# Mutating a minibinder against a siderophore-interacting protein domain

The target is an actinomycete protein annotated as containing a siderophore-interacting protein C-terminal domain.

Target sequence: MGSKFRLPDPLPSEFIIFGDTASLSAINSLLDAIGDTPARVWLEWQRESDRDIPVHVSDTVTVTWLERINDGQLLREIAEQITCPPGAFAWVGCDGLTTRSIMQTIRGRHALPKTSIKAQAYWK

Starting binder: MKYTLKQLEKALKKDPDMPKYDFYVAANYYLVGGSKKDAKALGKVLAKESPKRLKQFKKMIKDF

Backbone model:
Amino acid sequence: MGSKFRLPDPLPSEFIIFGDTASLSAINSLLDAIGDTPARVWLEWQRESDRDIPVHVSDTVTVTWLERINDGQLLREIAEQITCPPGAFAWVGCDGLTTRSIMQTIRGRHALPKTSIKAQAYWK
Amino acid sequence: MKYTLKQLEKALKKDPDMPKYDFYVAANYYLVGGSKKDAKALGKVLAKESPKRLKQFKKMIKDF
């Protein structure tokens, strides 16, 4: 399921990561692979117990859990509001519609090129 | 957390009508770091245990 993702080379200045419980195992694999590269992670939960699943954080990684409201409204709002500096890499692994919406925002509003974005649906 | 294929097969036998989201979570946890062989193996289990989820699974991997 998107098993061929390769880390950008060179590594970006930071990772901007959107996901949920269905993509968390892939996100943890990414976090394990990026060393000290900073990452900002937003994770959508549907059951409060989802927040008990470990996230492989480090001193350079921040994680924010958010309830799924209105079919992904909170993640879409965060994608619109964040600062996305040049050299960032965006990883988006949500439901189909949320993934597409966030990818479009990051590419359009924040002008991040397609080569700096990995967007993949993890459920529909 | 990771699922093995045997764990997913056992869960499907216990609850063939597993909620859709729970199925997607488990399938993605099994497939993380996996190959096309792993996807084929899951497809075989689903063909036997849950044709409904096989259909959903095929749609899911078609986009990847």

All structures and effects described here are computed predictions, not measurements.

Mutant 1. The starting binder, our initial working design, receives Y24H, V25A and L54E. Y24 rests against target W123 and V25 against target T21 and A22, while L54 has no stable contact. The predicted affinity for the target falls. No reliable pose emerges, but two smaller side chains plausibly bury less surface. The mutations are dropped.

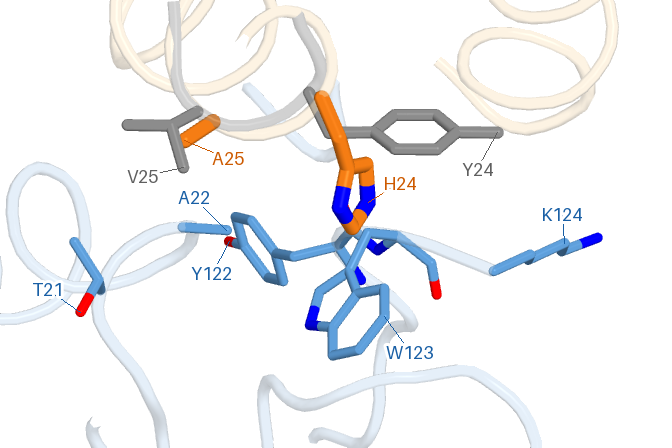
Y24H and V25A overlaid on the earlier pose near target T21, A22 and W123, with old side chains gray, new ones orange and target residues blue. Here and below, any dashes link polar atoms that lie close in one sampled model; the text follows the consensus of the predictions, so the two can differ.

Mutant 2. Y24H and V25A now come with Y29F. Y29 hydrogen-bonds to the backbone of target T21 and touches target S25. After these mutations, the binder is expected to lose affinity relative to the working design. Its placement is again uncertain. Suspicion falls on the pair shared with mutant 1, and nothing is kept.

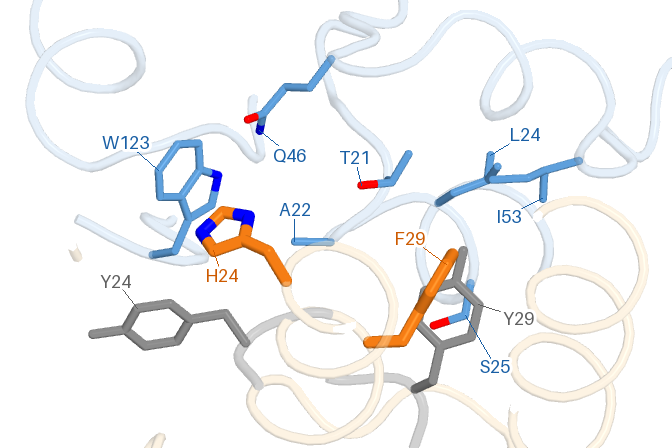
Y29F and Y24H near target T21, S25 and W123.

Mutant 3. The mutations are Y21Q, D22N and F64L. Y21 contacts target T21, A22, Q46 and W123, D22 forms a salt bridge with target R47, and F64 touches target M1 and A121. The binder may well be predicted to bind less avidly, with no dependable pose. Losing two aromatic rings and a charge pair could each contribute. The working design stands.

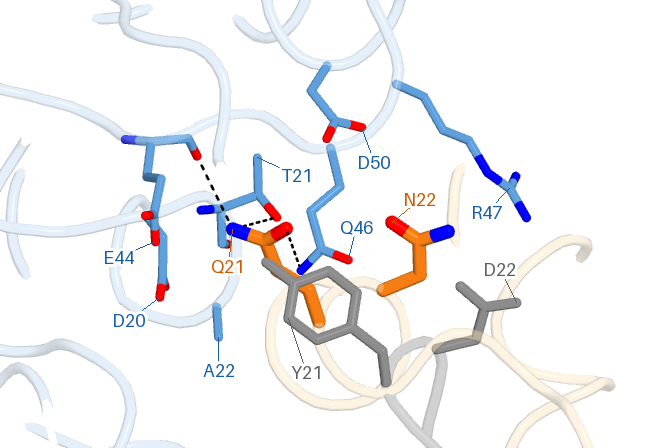
Y21Q and D22N near target T21, A22, Q46 and R47.

Mutant 4. K20R is paired with K59I. K20 hydrogen-bonds to the backbone of target K124, and K59 has no regular partner. Predicted engagement of the target stays about the same. In a different pose, R20 lies against target W123 and I59 against target Y122, perhaps offsetting the lost hydrogen bond. Neither is carried forward.

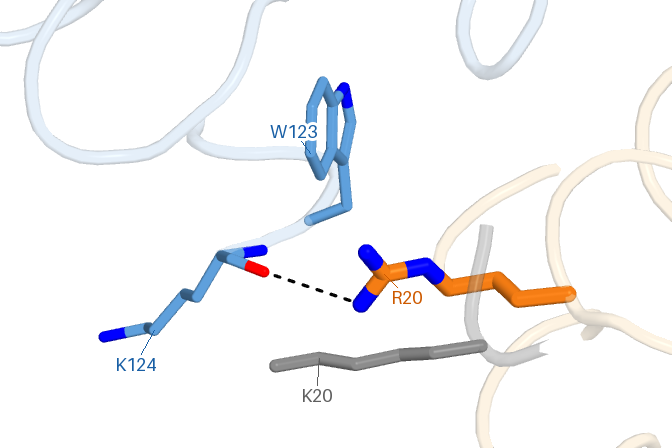
K20R beside target W123 and K124.

Mutant 5. Y21I, Y24D and V32L alter both tyrosines that touch target W123, and the valine that meets target S25 and A26. Given these mutations, the binder is predicted to bind worse, so they are discarded. The pose is unresolved, but burying aspartate against a tryptophan would probably be costly.

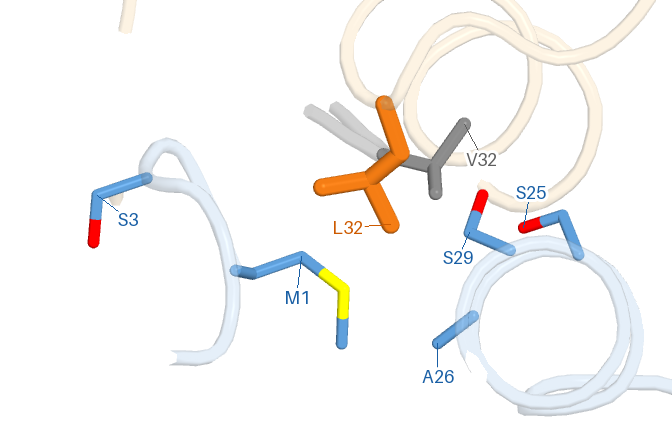
V32L near target S25 and A26.

Mutant 6. D22E, Y29F and F64R change the partners of target R47, of target T21 and S25, and of target M1 and A121, respectively. The modelled interaction suffers, and the set is rejected. Without a trustworthy pose the cause is unclear, though glutamate's extra carbon could misplace the salt bridge.

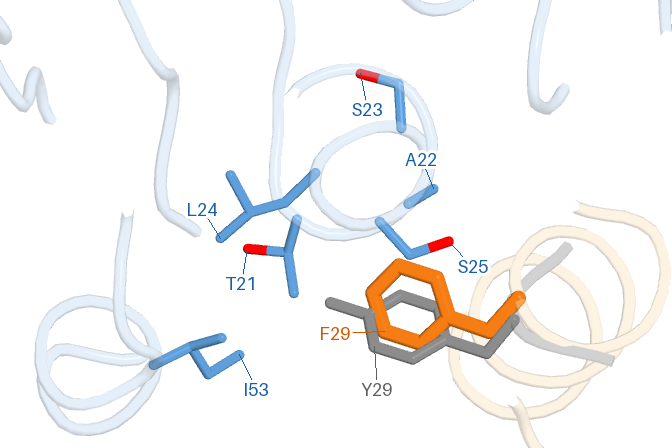
Y29F overlaid on the earlier pose near target T21 and S25.

Mutant 7. This combines Y24F, Y29Q, V32F and G34K. Besides the residues facing target W123, T21, S25 and A26, it changes a loop glycine whose backbone hydrogen-bonds to target S3. Computed affinity falls, and no convincing pose is found. Glutamine removes a ring, and lysine may restrict the loop. All four are dropped.

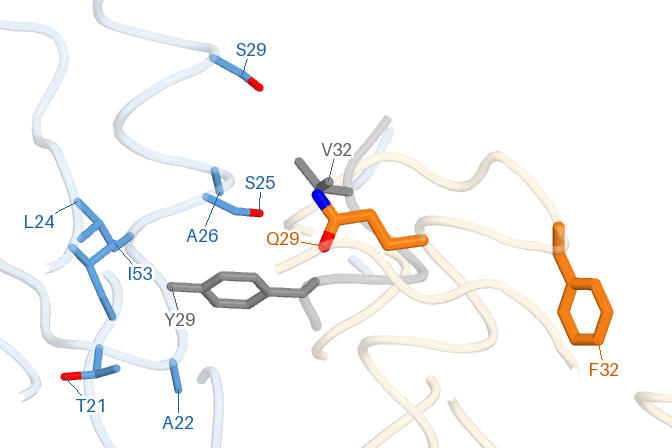
Y29Q and V32F overlaid on the earlier pose near target T21, S25 and A26.

Mutant 8. Next come V25T, N28Y, V32T and F64Y. N28 touches target Y122 and hydrogen-bonds to its backbone, the valines cover target T21, A22, S25 and A26, and F64 meets target M1 and A121. The binder shows a predicted loss in affinity, and the working design stays. The pose is uncertain, but tyrosine may be too bulky for the asparagine's place.

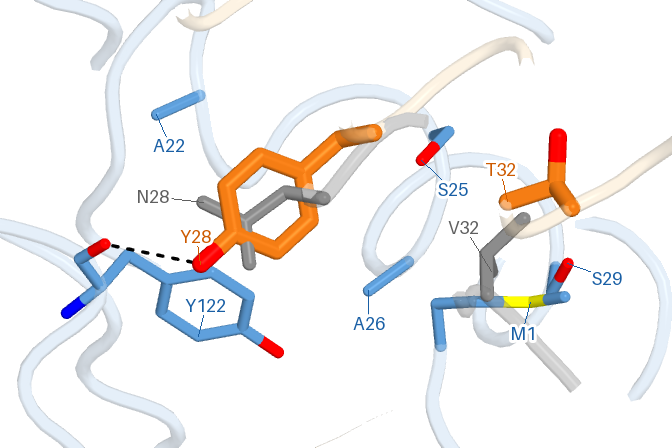
N28Y and V32T near target S25, A26 and Y122.

Mutant 9. The binder receives M1F, K20M, D22E and N28L. Its M1 grazes target S25, while the other three make polar contacts with target K124, R47 and Y122, respectively. It is expected to bind less avidly and is set aside. No pose is dependable, but methionine and leucine side chains cannot replace those hydrogen bonds.

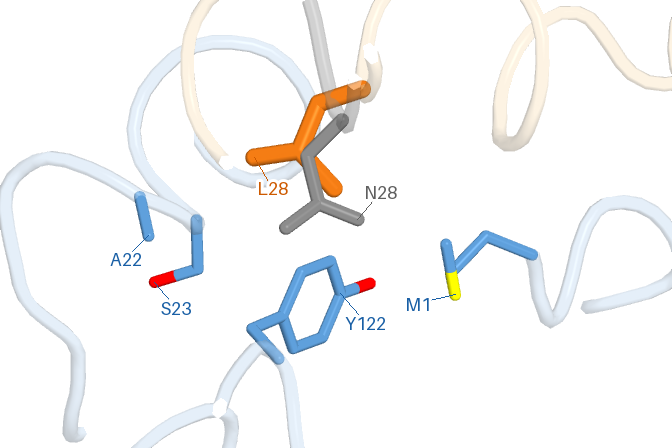
N28L overlaid on the earlier pose near target A22 and Y122.

Mutant 10. L5E joins Y29F and V32F. L5 has no lasting contact, Y29 meets target T21 and S25, and V32 meets target S25 and A26. Predicted engagement intensifies greatly, and this becomes the working design. The pose shifts: E5 forms a salt bridge with target K124, F29 nestles among target T21, L24, S25 and I53, and F32 has no stable partner. Binder N28 moves its hydrogen bond from target Y122 to A22. The charge pair and wider nonpolar contact may both help, but both phenylalanines also appear in weaker mutants, so context matters.

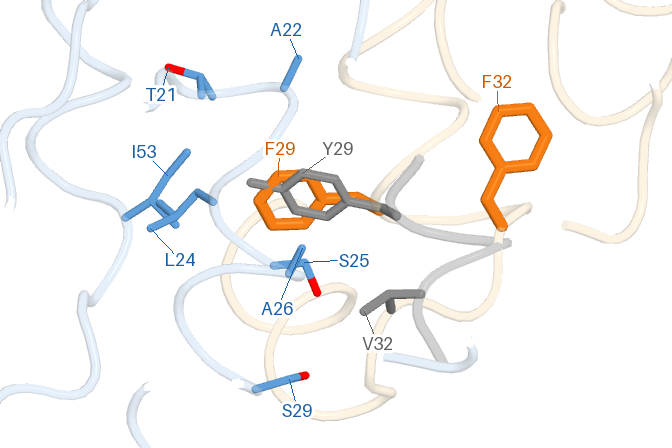
Y29F and V32F near target T21, L24, S25, A26 and I53.

Mutant 11. The mutations are V45M and R53Y. V45 touches target S49, D52 and I53. R53 forms a salt bridge with target D50 but also presses against the like-charged target R47. The binder is predicted to bind better, and both mutations are kept. The pose shifts again, leaving M45 touching only target S49 and Y53 without a steady partner. Binder Y21 regains contact with target A22, and binder N28 adds a backbone hydrogen bond to target S25. Relief of charge repulsion may outweigh the lost salt bridge.

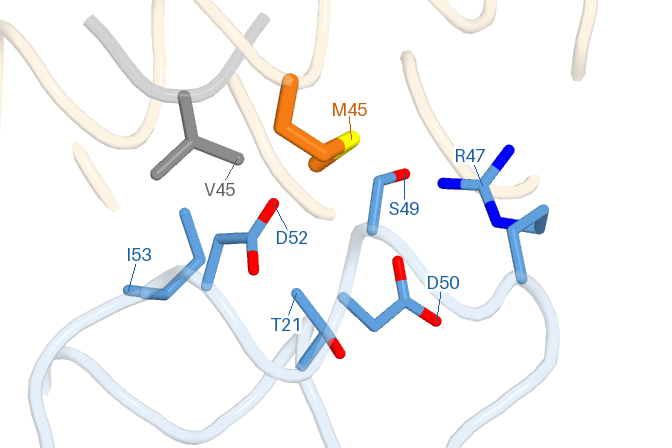
V45M near target S49, D52 and I53.

Mutant 12. K20L, Y21K, F32I and E49R are made together. K20 bonds to target K124, Y21 spans target T21, A22, Q46 and W123, and F32 now reaches target G2, S3, S25, A26 and Y122. E49 pairs with target R47 and hydrogen-bonds to target S49. The modelled interaction suffers badly, with no reliable pose, and all are rejected. Two rings are gone, and the new positive charges probably repel target R47.

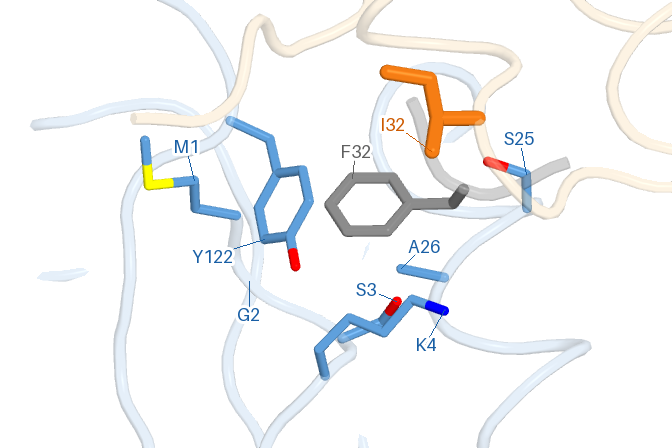
F32I overlaid on the earlier pose near target G2, S25, A26 and Y122.

Mutant 13. Y24I and G33A alter the tyrosine against target W123 and a loop glycine that brushes target S25. Predicted affinity falls sharply, so neither is kept. I24 still touches target W123, but A33 has no stable contact, and binder A41 loses target I53. These small changes hardly explain the drop, though isoleucine may suit the tryptophan less than a ring does.

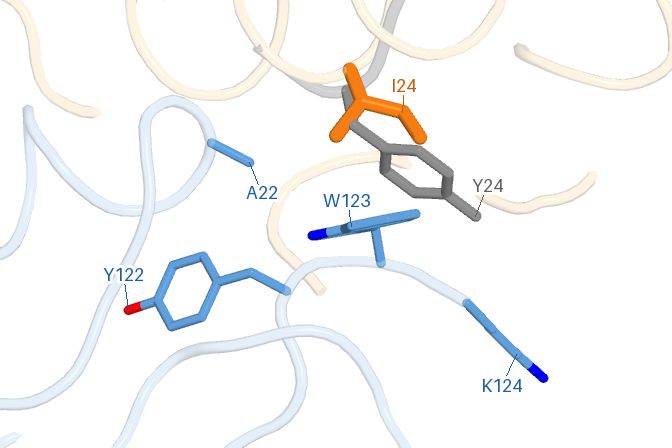
Y24I beside target W123.

Mutant 14. D38T, A41M, M45F and E49N all lie on the binder's third helix. D38 hydrogen-bonds to target H56, A41 touches target I53 and P54, M45 touches target S49, and E49 pairs with target R47. A large loss in affinity is predicted, and the mutant is discarded. No pose is secure, but added bulk and the removal of two negative charges could both hurt.

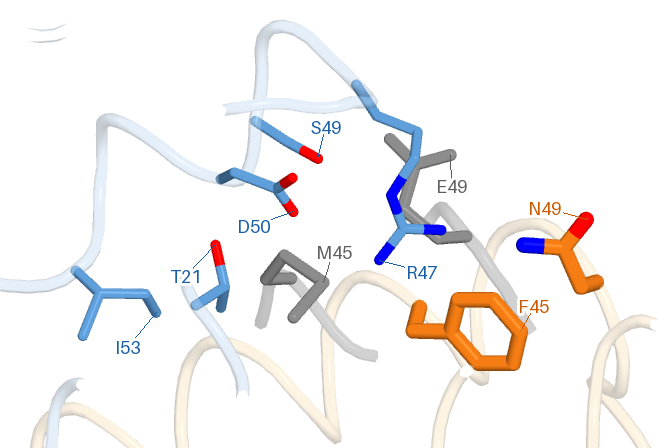
M45F and E49N overlaid on the earlier pose near target R47, S49 and I53.

Mutant 15. F29E and M45K replace residues touching target S25 and S49, respectively. The binder is expected to bind far less avidly, and the working design stands. Its position is unresolved, but charged groups are likely hard to bury where nonpolar ones sat.

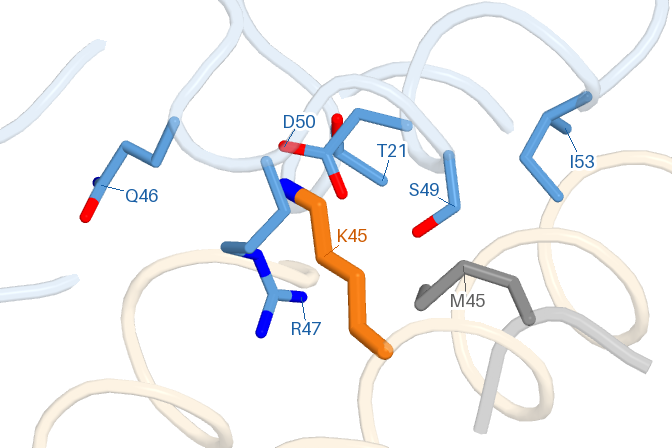
M45K overlaid on the earlier pose near target R47, S49 and D50.

Mutant 16. Y24H and E49D change the partner of target W123 and that of target R47 and S49. Predicted engagement wanes steeply, and both are dropped. H24 and D49 keep the same partners, including the salt bridge, so the contacts do not explain the result.

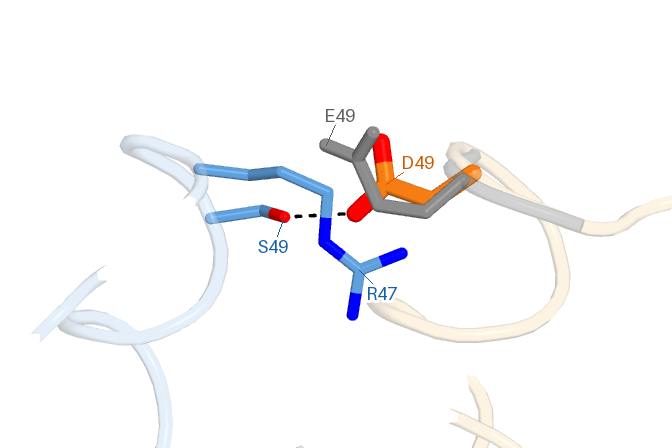
E49D beside target R47 and S49.

Mutant 17. Y21N is paired with A41V. Y21 hydrogen-bonds to the backbone of target T21 and A22 and touches target Q46 and W123, while A41 meets target I53 and P54. The binder is predicted to bind much worse and is rejected. V41 keeps its partners, but N21 has only a hydrogen bond to target Q46. Binder D38 gains a bond to target N28, while binder N28 loses bonds to target A22 and S25. The tyrosine probably anchors this whole region.

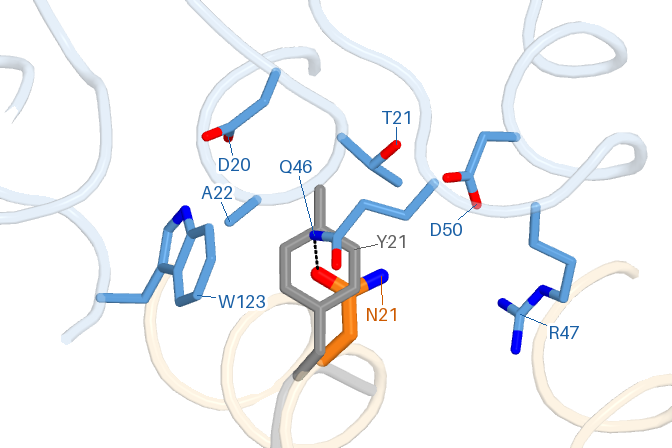
Y21N near target T21, A22, Q46 and W123.

Mutant 18. The mutations are Y24M, N28S and F32L. Y24 touches target W123, N28 hydrogen-bonds to target A22, S25 and Y122, and F32 stretches from target G2 to Y122. The computed interaction suffers heavily, so none is kept. M24 still meets target W123, but S28 retains only target A22, and L32 only target A26. The smaller side chains apparently cannot span the site.

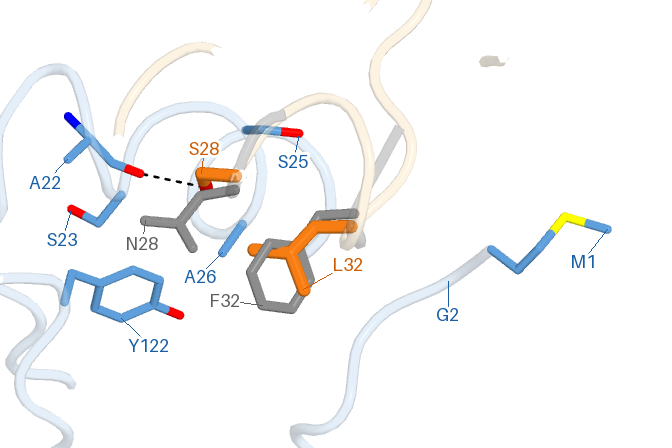
F32L and N28S near target A22, S25, A26 and Y122.

Mutant 19. L31T, G43A, M45V and F64R are combined. Of the old residues, only M45 has a steady contact, with target S49. Predicted affinity rises, and all four are adopted. V45 touches target S49 and I53, though binder A41 and L42 lose I53. T31 skims target G2, while A43 and R64 have no stable partners. The contacts explain little, but alanine may stabilize the helix. The return to valine suggests that methionine was not essential to mutant 11's gain.

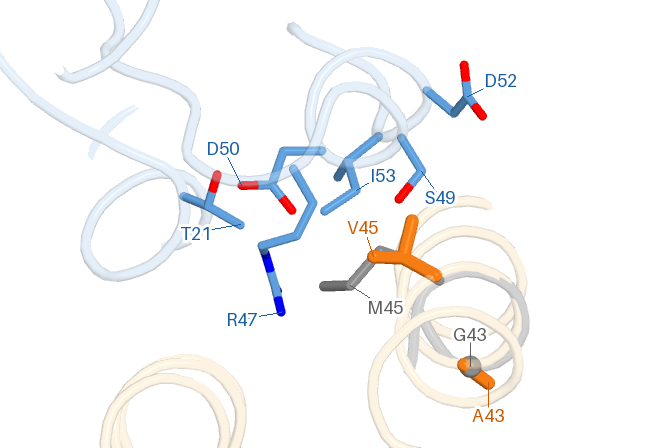
M45V and G43A near target S49 and I53.

Mutant 19 is the best design overall, with a confidently modelled interface and far stronger predicted binding than the start. It carries L5E, Y29F, L31T, V32F, G43A, R53Y and F64R.

Final binder: MKYTEKQLEKALKKDPDMPKYDFYVAANFYTFGGSKKDAKALAKVLAKESPKYLKQFKKMIKDR

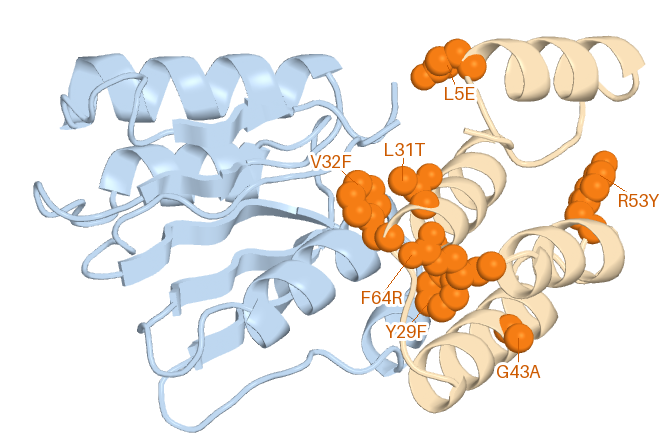
The final complex, with the target pale blue, the binder pale orange and side chains that differ from the start as orange spheres.

The predictions favor an interface carried by the binder's second and third helices, although no mutation is tested alone. On the second, they favor tyrosine at 21 against target T21, A22, Q46, R47 and W123, tyrosine at 24 against target W123, and valine at 25 against target T21 and A22. Phenylalanine at 32 covers target G2, S25, A26 and Y122. Polar anchors complete this face: K20 bonds to target K124, D22 pairs with target R47, and N28 bonds to target A22, S25 and Y122.

On the third helix, the favored design sets K37 and a small A41 against target P54, D38 against target H56, a nonpolar V45 against target S49 and I53, and E49 against target R47 and S49. The predictions argue against shrinking the aromatics at 21, 24 and 32, replacing the asparagine at 28, putting charges at 29 and 45, or adding positive charge near target R47.